Study guide: how a nanobody meets an SCP2 domain

The surface to be covered is a patch of helices and connecting loops on an SCP2 domain-containing protein from Thermoanaerobaculum. Greasy side chains sit there beside acidic and basic ones. The binder is a nanobody, which reaches the patch mainly with its three variable loops (CDR1, CDR2 and CDR3). The structures are computed, and so is each verdict on whether a change helps or hurts binding; no experiment has confirmed either.

Target sequence: MELAKLFSQEGGEALRAAINAQERWQKEAAGWTAALGLVVEQSAGSQALLVKLENGTCQEVRPVAEAELEHADFVLRGSESLWRGILSGQVDPVGAVFMGKLKVARGNVMALSARTGAARLLLETAKGVLEGLA
Starting design: QVQLQESGGGLVQPGGSLRLSCAASGSISSLNEIGWYRQDPGKGRELVALIDSDGNTAYAGSVKGRFTISRDNAKNTVYLEMSSLKPEDTAVYYCNAFQGGESGPFQDFWGQGTQVTVSS

Predicted starting complex, target first:
């Protein structure tokens, strides 16, 4: 599993299109406007994705430098091994946040607790994009 | 497919206690994570407590120290022991189970919910 494929321009656009095509997304993300940062820690730096939501629609997903996330509403940071576990389906992303494995580096954890279904669906969809089976 | 059924809700006075039960139709030992969520009318479901297959637990800050999640694998049941209940704990409580897999979608199972009402 190559996380670099997801954390790319092509992977980001594929995720944006795939998540908007999910019928469940309309319900889970209804009314949600937020900018999210997903950060993979690596020994020599990090990789990051920006996910922009406007009124339940995913408007943009693209790779960014971590510094570009200073205005994001939420930033989730974790090790490469943790993200591989999440994106392989071995680790529940909700559990990872609330058990402290996936750090909320920016944003209010309580505000995220109301959006657990959207978070799971986003990451489930990212798994599908990485698998290339969509 | 796992089916989940909650029980144990009811009316209780402030400071009281309740135990919620979540009975599963299959073995809970193979599920990655089981949790309790609650929902106020007109709002989304919010996390209350989680327990994973290794027995690690996590709690929302608003309930930490008052609620305890536990599991009984022999009975395929997860419990939420609620004490020192407050009016703001009033909600419909839902059981949820998560199971990921190496191939295919994440599996996310919900119960029907049980009402907890805390009022004087």
């Amino acid at each position: 599993m190559e996380l670099a494929k997801l954390f790319s321009q092509e992977g980001g656009e594929a995720l944006r299109a795939a998540i908007n095509a999910q019928e469940r997304w309309q319900k889970e993300a209804a009314g949600w406007t937020a900018a999210l940062g997903l950060v993979v820690e690596q020994s020599a730096g990090s990789q990051a994705l920006l996910v922009k939501l406007e009124n339940g629609t995913c408007q943009e997903v693209r790779p960014v430098a971590e510094a570009e996330l200073e205005h994001a509403d939420f930033v989730l940071r974790g090790s490469e091994s943790l993200w591989r576990g999440i994106l392989s389906g071995q680790v529940d992303p909700v559990g990872a946040v609330f058990m402290g494995k996936l750090k909320v580096a920016r944003g209010n954890v309580m505000a995220l607790s109301a959006r657990t279904g959207a978070a799971r669906l986003l990451l489930e969809t990212a798994k599908g994009v990485l698998e290339g089976l969509a | 497919q796992v089916q989940l059924q909650e029980s144990g809700g009811g009316l209780v006075q402030p400071g009281g206690s309740l135990r919620l039960s979540c009975a599963a139709s299959g073995s809970i030992s193979s599920l990655n994570e089981i949790g309790w969520y609650r929902q106020d009318p007109g709002k989304g479901r919010e996390l209350v407590a989680l327990i994973d297959s290794d027995g690690n637990t996590a709690y929302a800050g608003s309930v930490k120290g008052r609620f305890t999640i536990s599991r009984d694998n022999a009975k395929n049941t997860v419990y939420l022991e609620m004490s020192s209940l407050k009016p703001e704990d009033t909600a419909v409580y839902y059981c949820n189970a998560f199971q990921g897999g190496e191939s295919g979608p994440f599996q996310d199972f919900w119960g029907q919910g049980t009402q907890v009402t805390v009022s004087s």

Residues are numbered sequentially along each chain. Each design alters the current lead, which at first is the starting design.

1. Q: Two CDR3 changes come together: serine in place of Phe98, which packs on the target's Asp92 and Arg120, and tryptophan in place of Phe106, which packs on the target's Gly89, Glu124 and Lys127 and makes a backbone hydrogen bond to Glu124. Beneficial, detrimental or neutral?
A: Detrimental, by prediction, so the lead stays. The model settles on no reliable placement, so the new contacts are unknown. Small serine probably cannot replace the aromatic surface of Phe98, but the two changes are not separated.

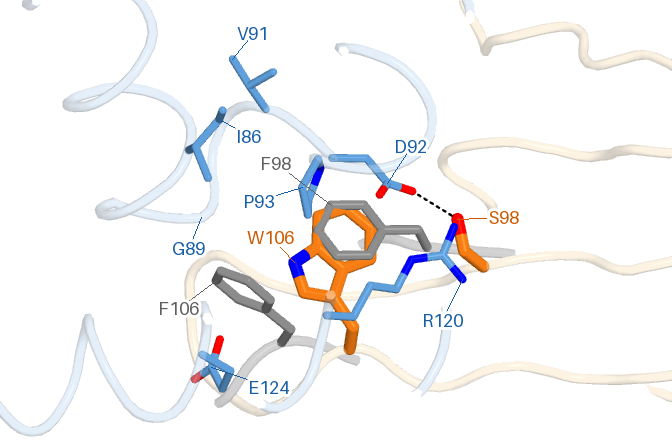
Close-up of tryptophan in place of Phe106 and serine in place of Phe98, with old side chains gray, new ones orange and target residues, including Asp92, Arg120 and Glu124, blue. Each close-up shows one of several predicted models, with close polar atoms joined by dashes; some don't hold up in repeat predictions, and the text doesn't count them.

2. Q: The only change is histidine in place of Phe106, the CDR3 residue packed on the target's Gly89, Glu124 and Lys127. True or false: it strengthens binding to the target.
A: False; binding is predicted to get weaker, and Phe106 stays. No dependable pose shows what histidine touches. A likely reason is that histidine is smaller and more polar than phenylalanine, so it packs less well.

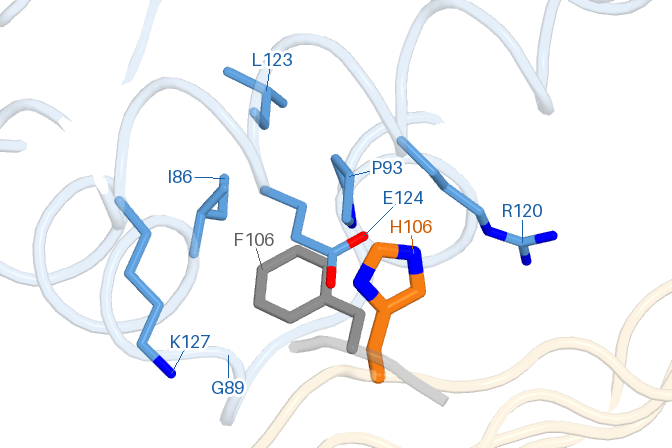
Close-up of histidine in place of Phe106, near the target's Gly89, Leu123, Glu124 and Lys127.

3. Q: In CDR2, leucine takes the place of Ala58, a small residue packed on the target's Phe98 and Met99. Would this design bind better or worse than the current lead?
A: Worse, the model predicts, and Ala58 is kept. The new contacts cannot be read with confidence. The neighbours are greasy, so polarity is not the obvious problem; leucine's extra bulk may be.

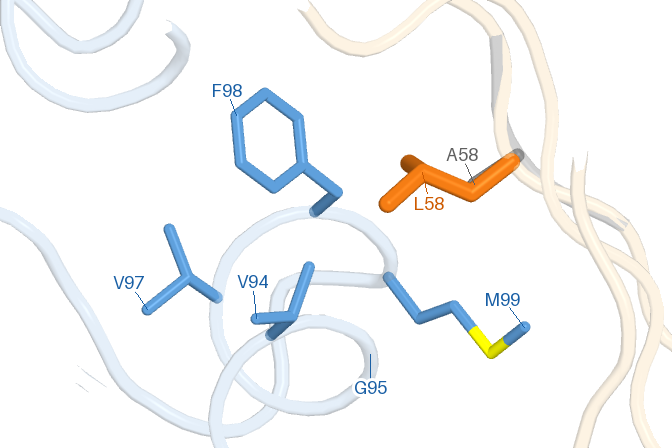
Close-up of leucine in place of Ala58, laid onto the earlier design's pose, near the target's Phe98 and Met99.

4. Q: In CDR1, glutamine replaces Glu33, which packs on the target's Asp92 and places one negative charge near another. Beneficial, detrimental or neutral?
A: Detrimental, as predicted, so Glu33 remains. The change removes the like charge, yet that alone does not rescue the design. With no trustworthy pose, the contacts do not explain why.

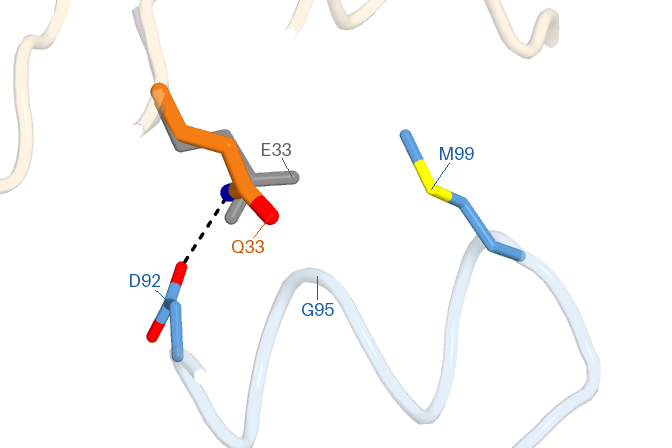
Close-up of glutamine in place of Glu33, near the target's Asp92, Gly95 and Met99.

5. Q: Two CDR3 changes are paired: methionine in place of Glu102, which only grazes the target's Ser88, Gln90, Lys127 and Glu131, and histidine in place of Phe106, with its packing on Gly89, Glu124 and Lys127. True or false: the pair strengthens binding.
A: False; the prediction is weaker binding, and neither change is carried forward. The modelled pose is too uncertain to list new contacts. Histidine at 106 also does poorly alone, so it may contribute here; methionine's share is unknown.

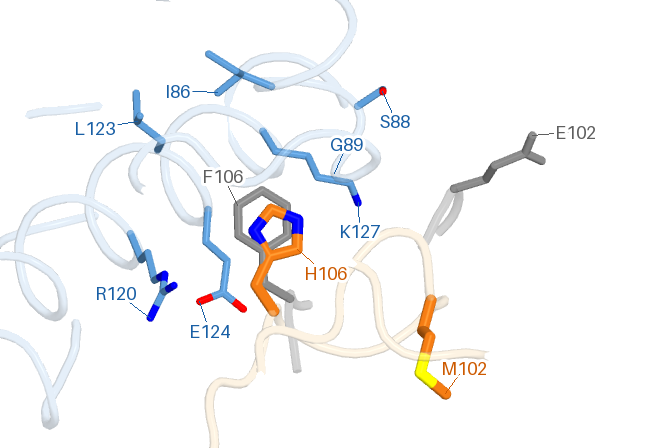
Close-up of histidine in place of Phe106 and methionine in place of Glu102, near the target's Ser88, Glu124 and Lys127.

6. Q: Valine replaces Asn56 in CDR2, which makes slight contact with the target's Met99, while asparagine replaces Phe98 in CDR3, which packs on the target's Asp92 and Arg120. Better or worse than the current lead?
A: Worse, by prediction, and the lead is unchanged. Again the new contacts are unresolved. Losing the aromatic ring at 98 is a plausible cause, though valine's effect cannot be separated.

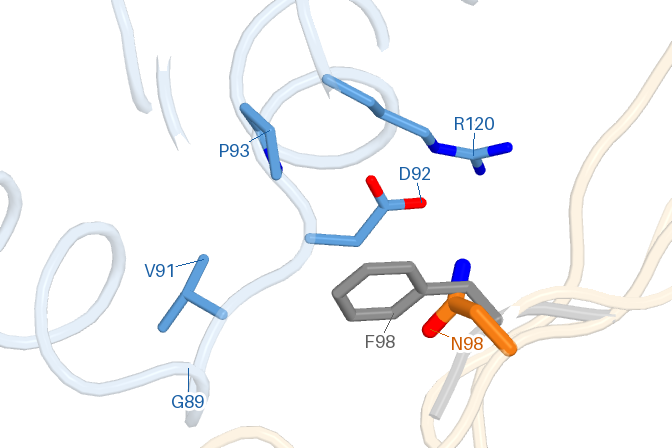
Close-up of asparagine in place of Phe98, laid onto the earlier design's pose, near the target's Asp92 and Arg120.

7. Q: Threonine takes the place of Glu33, the CDR1 residue packed on the target's Asp92 with a like charge close by. Beneficial, detrimental or neutral?
A: Beneficial, and by a large predicted margin; this design becomes the current lead. Thr33 still packs on Asp92 and now hydrogen-bonds to it. Since uncharged glutamine does poorly here, the gain probably reflects threonine's small size together with its polarity, not just the lost charge.

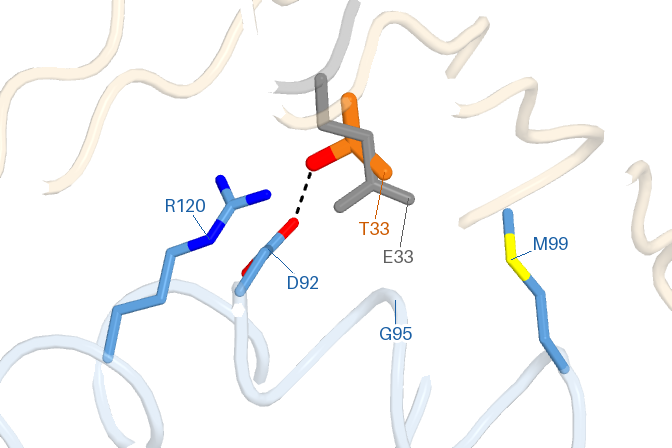
Close-up of threonine in place of Glu33, near the target's Asp92, Met99 and Arg120.

8. Q: In CDR3, alanine replaces Glu102, whose backbone hydrogen-bonds to the target's Lys127, and tryptophan replaces Phe106, which now packs on Gly89, Leu123, Glu124 and Lys127 and keeps its backbone bond to Glu124. True or false: the pair strengthens binding.
A: True; binding is predicted to improve, and both changes join the lead. Both backbone bonds and the packing at 106 persist, and the binder's Tyr37 gains a hydrogen bond to the target's Thr116. Tryptophan's larger aromatic surface may help, but the pair is not separated.

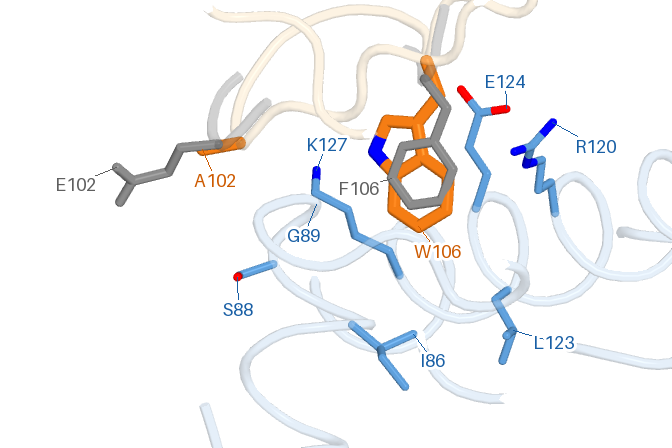
Close-up of tryptophan in place of Phe106 and alanine in place of Glu102, near the target's Gly89, Leu123, Glu124 and Lys127.

9. Q: Aspartate replaces Asn32 in CDR1, whose side chain hydrogen-bonds to the backbone of the target's Gln90, and tyrosine replaces Trp106, packed on Gly89, Leu123, Glu124 and Lys127. Better or worse than the current lead?
A: Far worse, the model predicts, so both are dropped. Asp32 bonds to the backbone of the target's Asp92 instead. Tyr106 bonds to the backbone of Ile86 but no longer packs on Leu123 or Lys127. Tyr37 loses its contacts with Thr116, and Ala102 its bond to Lys127. This wider loss of contact probably matters, but neither change can be blamed alone.

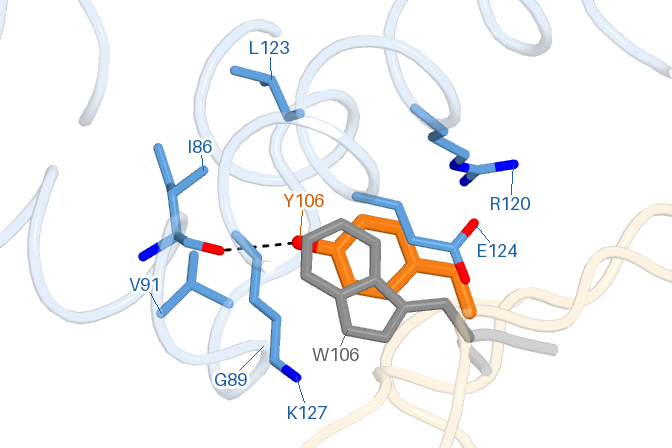
Close-up of tyrosine in place of Trp106, near the target's Ile86, Gly89, Leu123 and Glu124.

10. Q: In CDR3, threonine replaces Gly104, which lightly touches the target's Glu124, and asparagine replaces Trp106, with its broad packing and backbone bond to Glu124. Beneficial, detrimental or neutral?
A: Detrimental, in the prediction; the lead keeps Gly104 and Trp106. The backbones of Thr104 and Gly101 gain bonds to Lys127, and Asn106 also bonds to Lys127, but it packs only on Glu124. Tyr37 and Ala102 lose hydrogen bonds. New polar contacts probably do not repay the lost aromatic packing, though the changes come together.

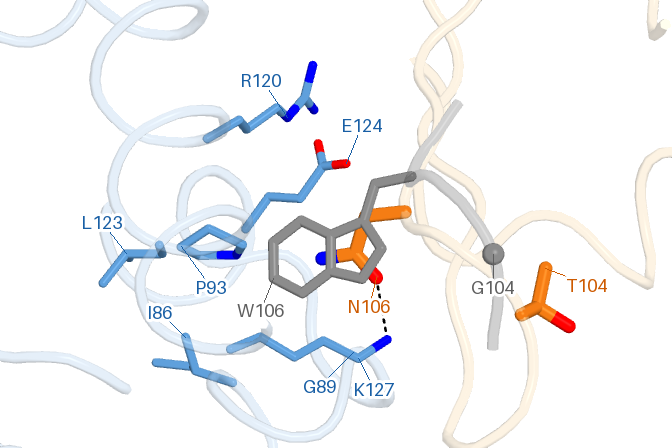
Close-up of asparagine in place of Trp106 and threonine in place of Gly104, near the target's Gly89, Leu123, Glu124 and Lys127.

11. Q: Arginine replaces Gln99, a CDR3 residue with no steady target contact. True or false: it strengthens binding.
A: False; predicted binding is essentially unchanged, and Gln99 stays. Arg99 finds no steady contact either, which probably explains the result. The salt bridge between the binder's Asp52 and the target's Lys101 disappears, without a clear predicted cost.

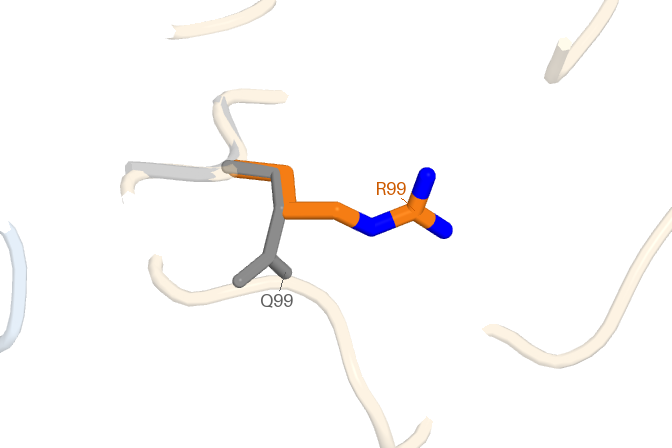
Close-up of arginine in place of Gln99, with no target residue close enough to be drawn.

12. Q: Glycine replaces Ala58 in CDR2, which packs on the target's Phe98 and Met99, and glutamate replaces Asp108 in CDR3, which forms a salt bridge with the target's Arg120. Better or worse than the current lead?
A: Better, by prediction, and both changes are carried forward. Gly58 touches Phe98 and Met99 only lightly, while Glu108 keeps the salt bridge. Preserving the negative charge opposite Arg120 is sensible chemistry, but the contacts do not show which change brings the gain.

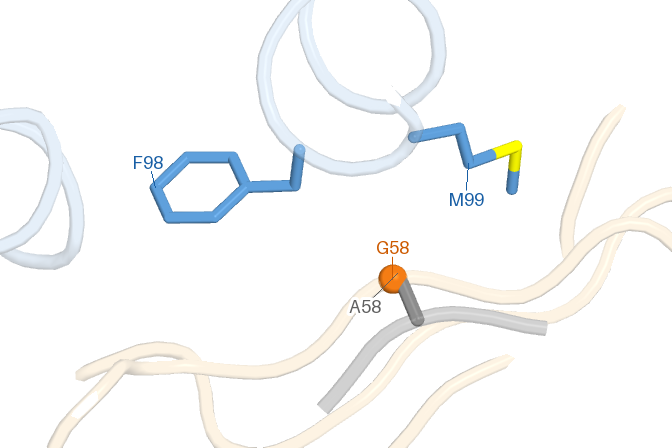
Close-up of glycine in place of Ala58, near the target's Phe98 and Met99.

13. Q: Aspartate replaces Gly101 in CDR3, whose backbone hydrogen-bonds to the backbone of the target's Gly89. Beneficial, detrimental or neutral?
A: Neutral, as modelled, so the lead stays. Asp101 loses that bond and only skims Ser88, Gly89 and Lys127, while the binder's Phe98 gains packing on the target's Pro93. The gain may offset the loss.

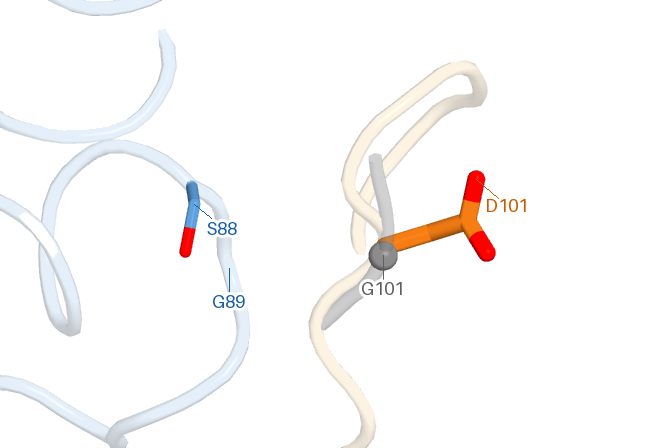
Close-up of aspartate in place of Gly101, near the target's Ser88 and Gly89.

14. Q: Asparagine replaces Asp52 in CDR2, which packs on the target's Met99 and pairs with Lys101, and glutamine replaces Gly101, with its backbone bond to Gly89. True or false: the pair strengthens binding.
A: False; the computed binding is about the same, and neither change is adopted. Asn52 still packs on Met99 but, being uncharged, has no salt bridge. Gln101 loses the bond to Gly89, and Trp106 loses packing on Pro93. The contacts do not explain why these losses cost so little.

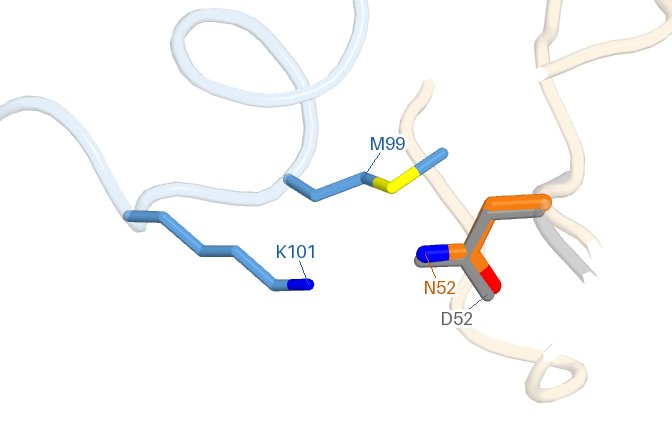
Close-up of asparagine in place of Asp52, near the target's Met99 and Lys101.

15. Q: Serine replaces Ala102 in CDR3, whose backbone hydrogen-bonds to the target's Lys127. Better or worse than the current lead?
A: Neither; the prediction is about the same, and Ala102 stays. Ser102 keeps the bond, probably because the backbone makes it and the side chain changes little in size.

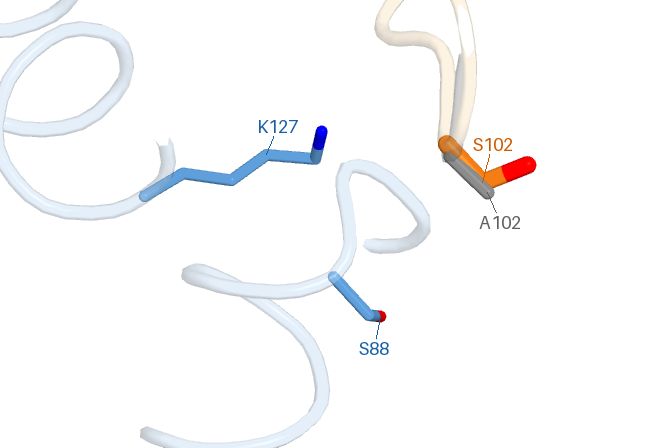
Close-up of serine in place of Ala102, near the target's Ser88 and Lys127.

The overall best is therefore the lead set by design 12, predicted to bind far better than the start. It carries Thr33, Gly58, Ala102, Trp106 and Glu108.

Final design: QVQLQESGGGLVQPGGSLRLSCAASGSISSLNTIGWYRQDPGKGRELVALIDSDGNTGYAGSVKGRFTISRDNAKNTVYLEMSSLKPEDTAVYYCNAFQGGASGPWQEFWGQGTQVTVSS

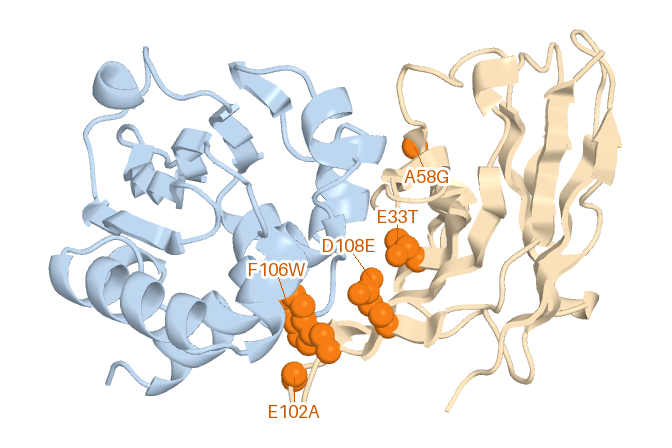
The whole final complex, target pale blue and binder pale orange, with the side chains that differ from the start as orange spheres.

What does this target want from a binder? The predictions favor a small, polar threonine at 33, beside the target's Asp92; glutamate and glutamine both fare worse. They favor a large aromatic at 106, against Gly89, Leu123, Glu124 and Lys127. Histidine fails there alone, while tyrosine and asparagine fail only in company. Keep the aromatic Phe98 near Asp92 and Arg120, with some doubt, since both replacements are tested in pairs. Keep an acid at 108 to pair with Arg120, and keep 58 small, avoiding leucine beside Phe98 and Met99. Positions 99 and 101 tolerate the changes tried, as does 102 when alanine becomes serine, so they offer less to gain.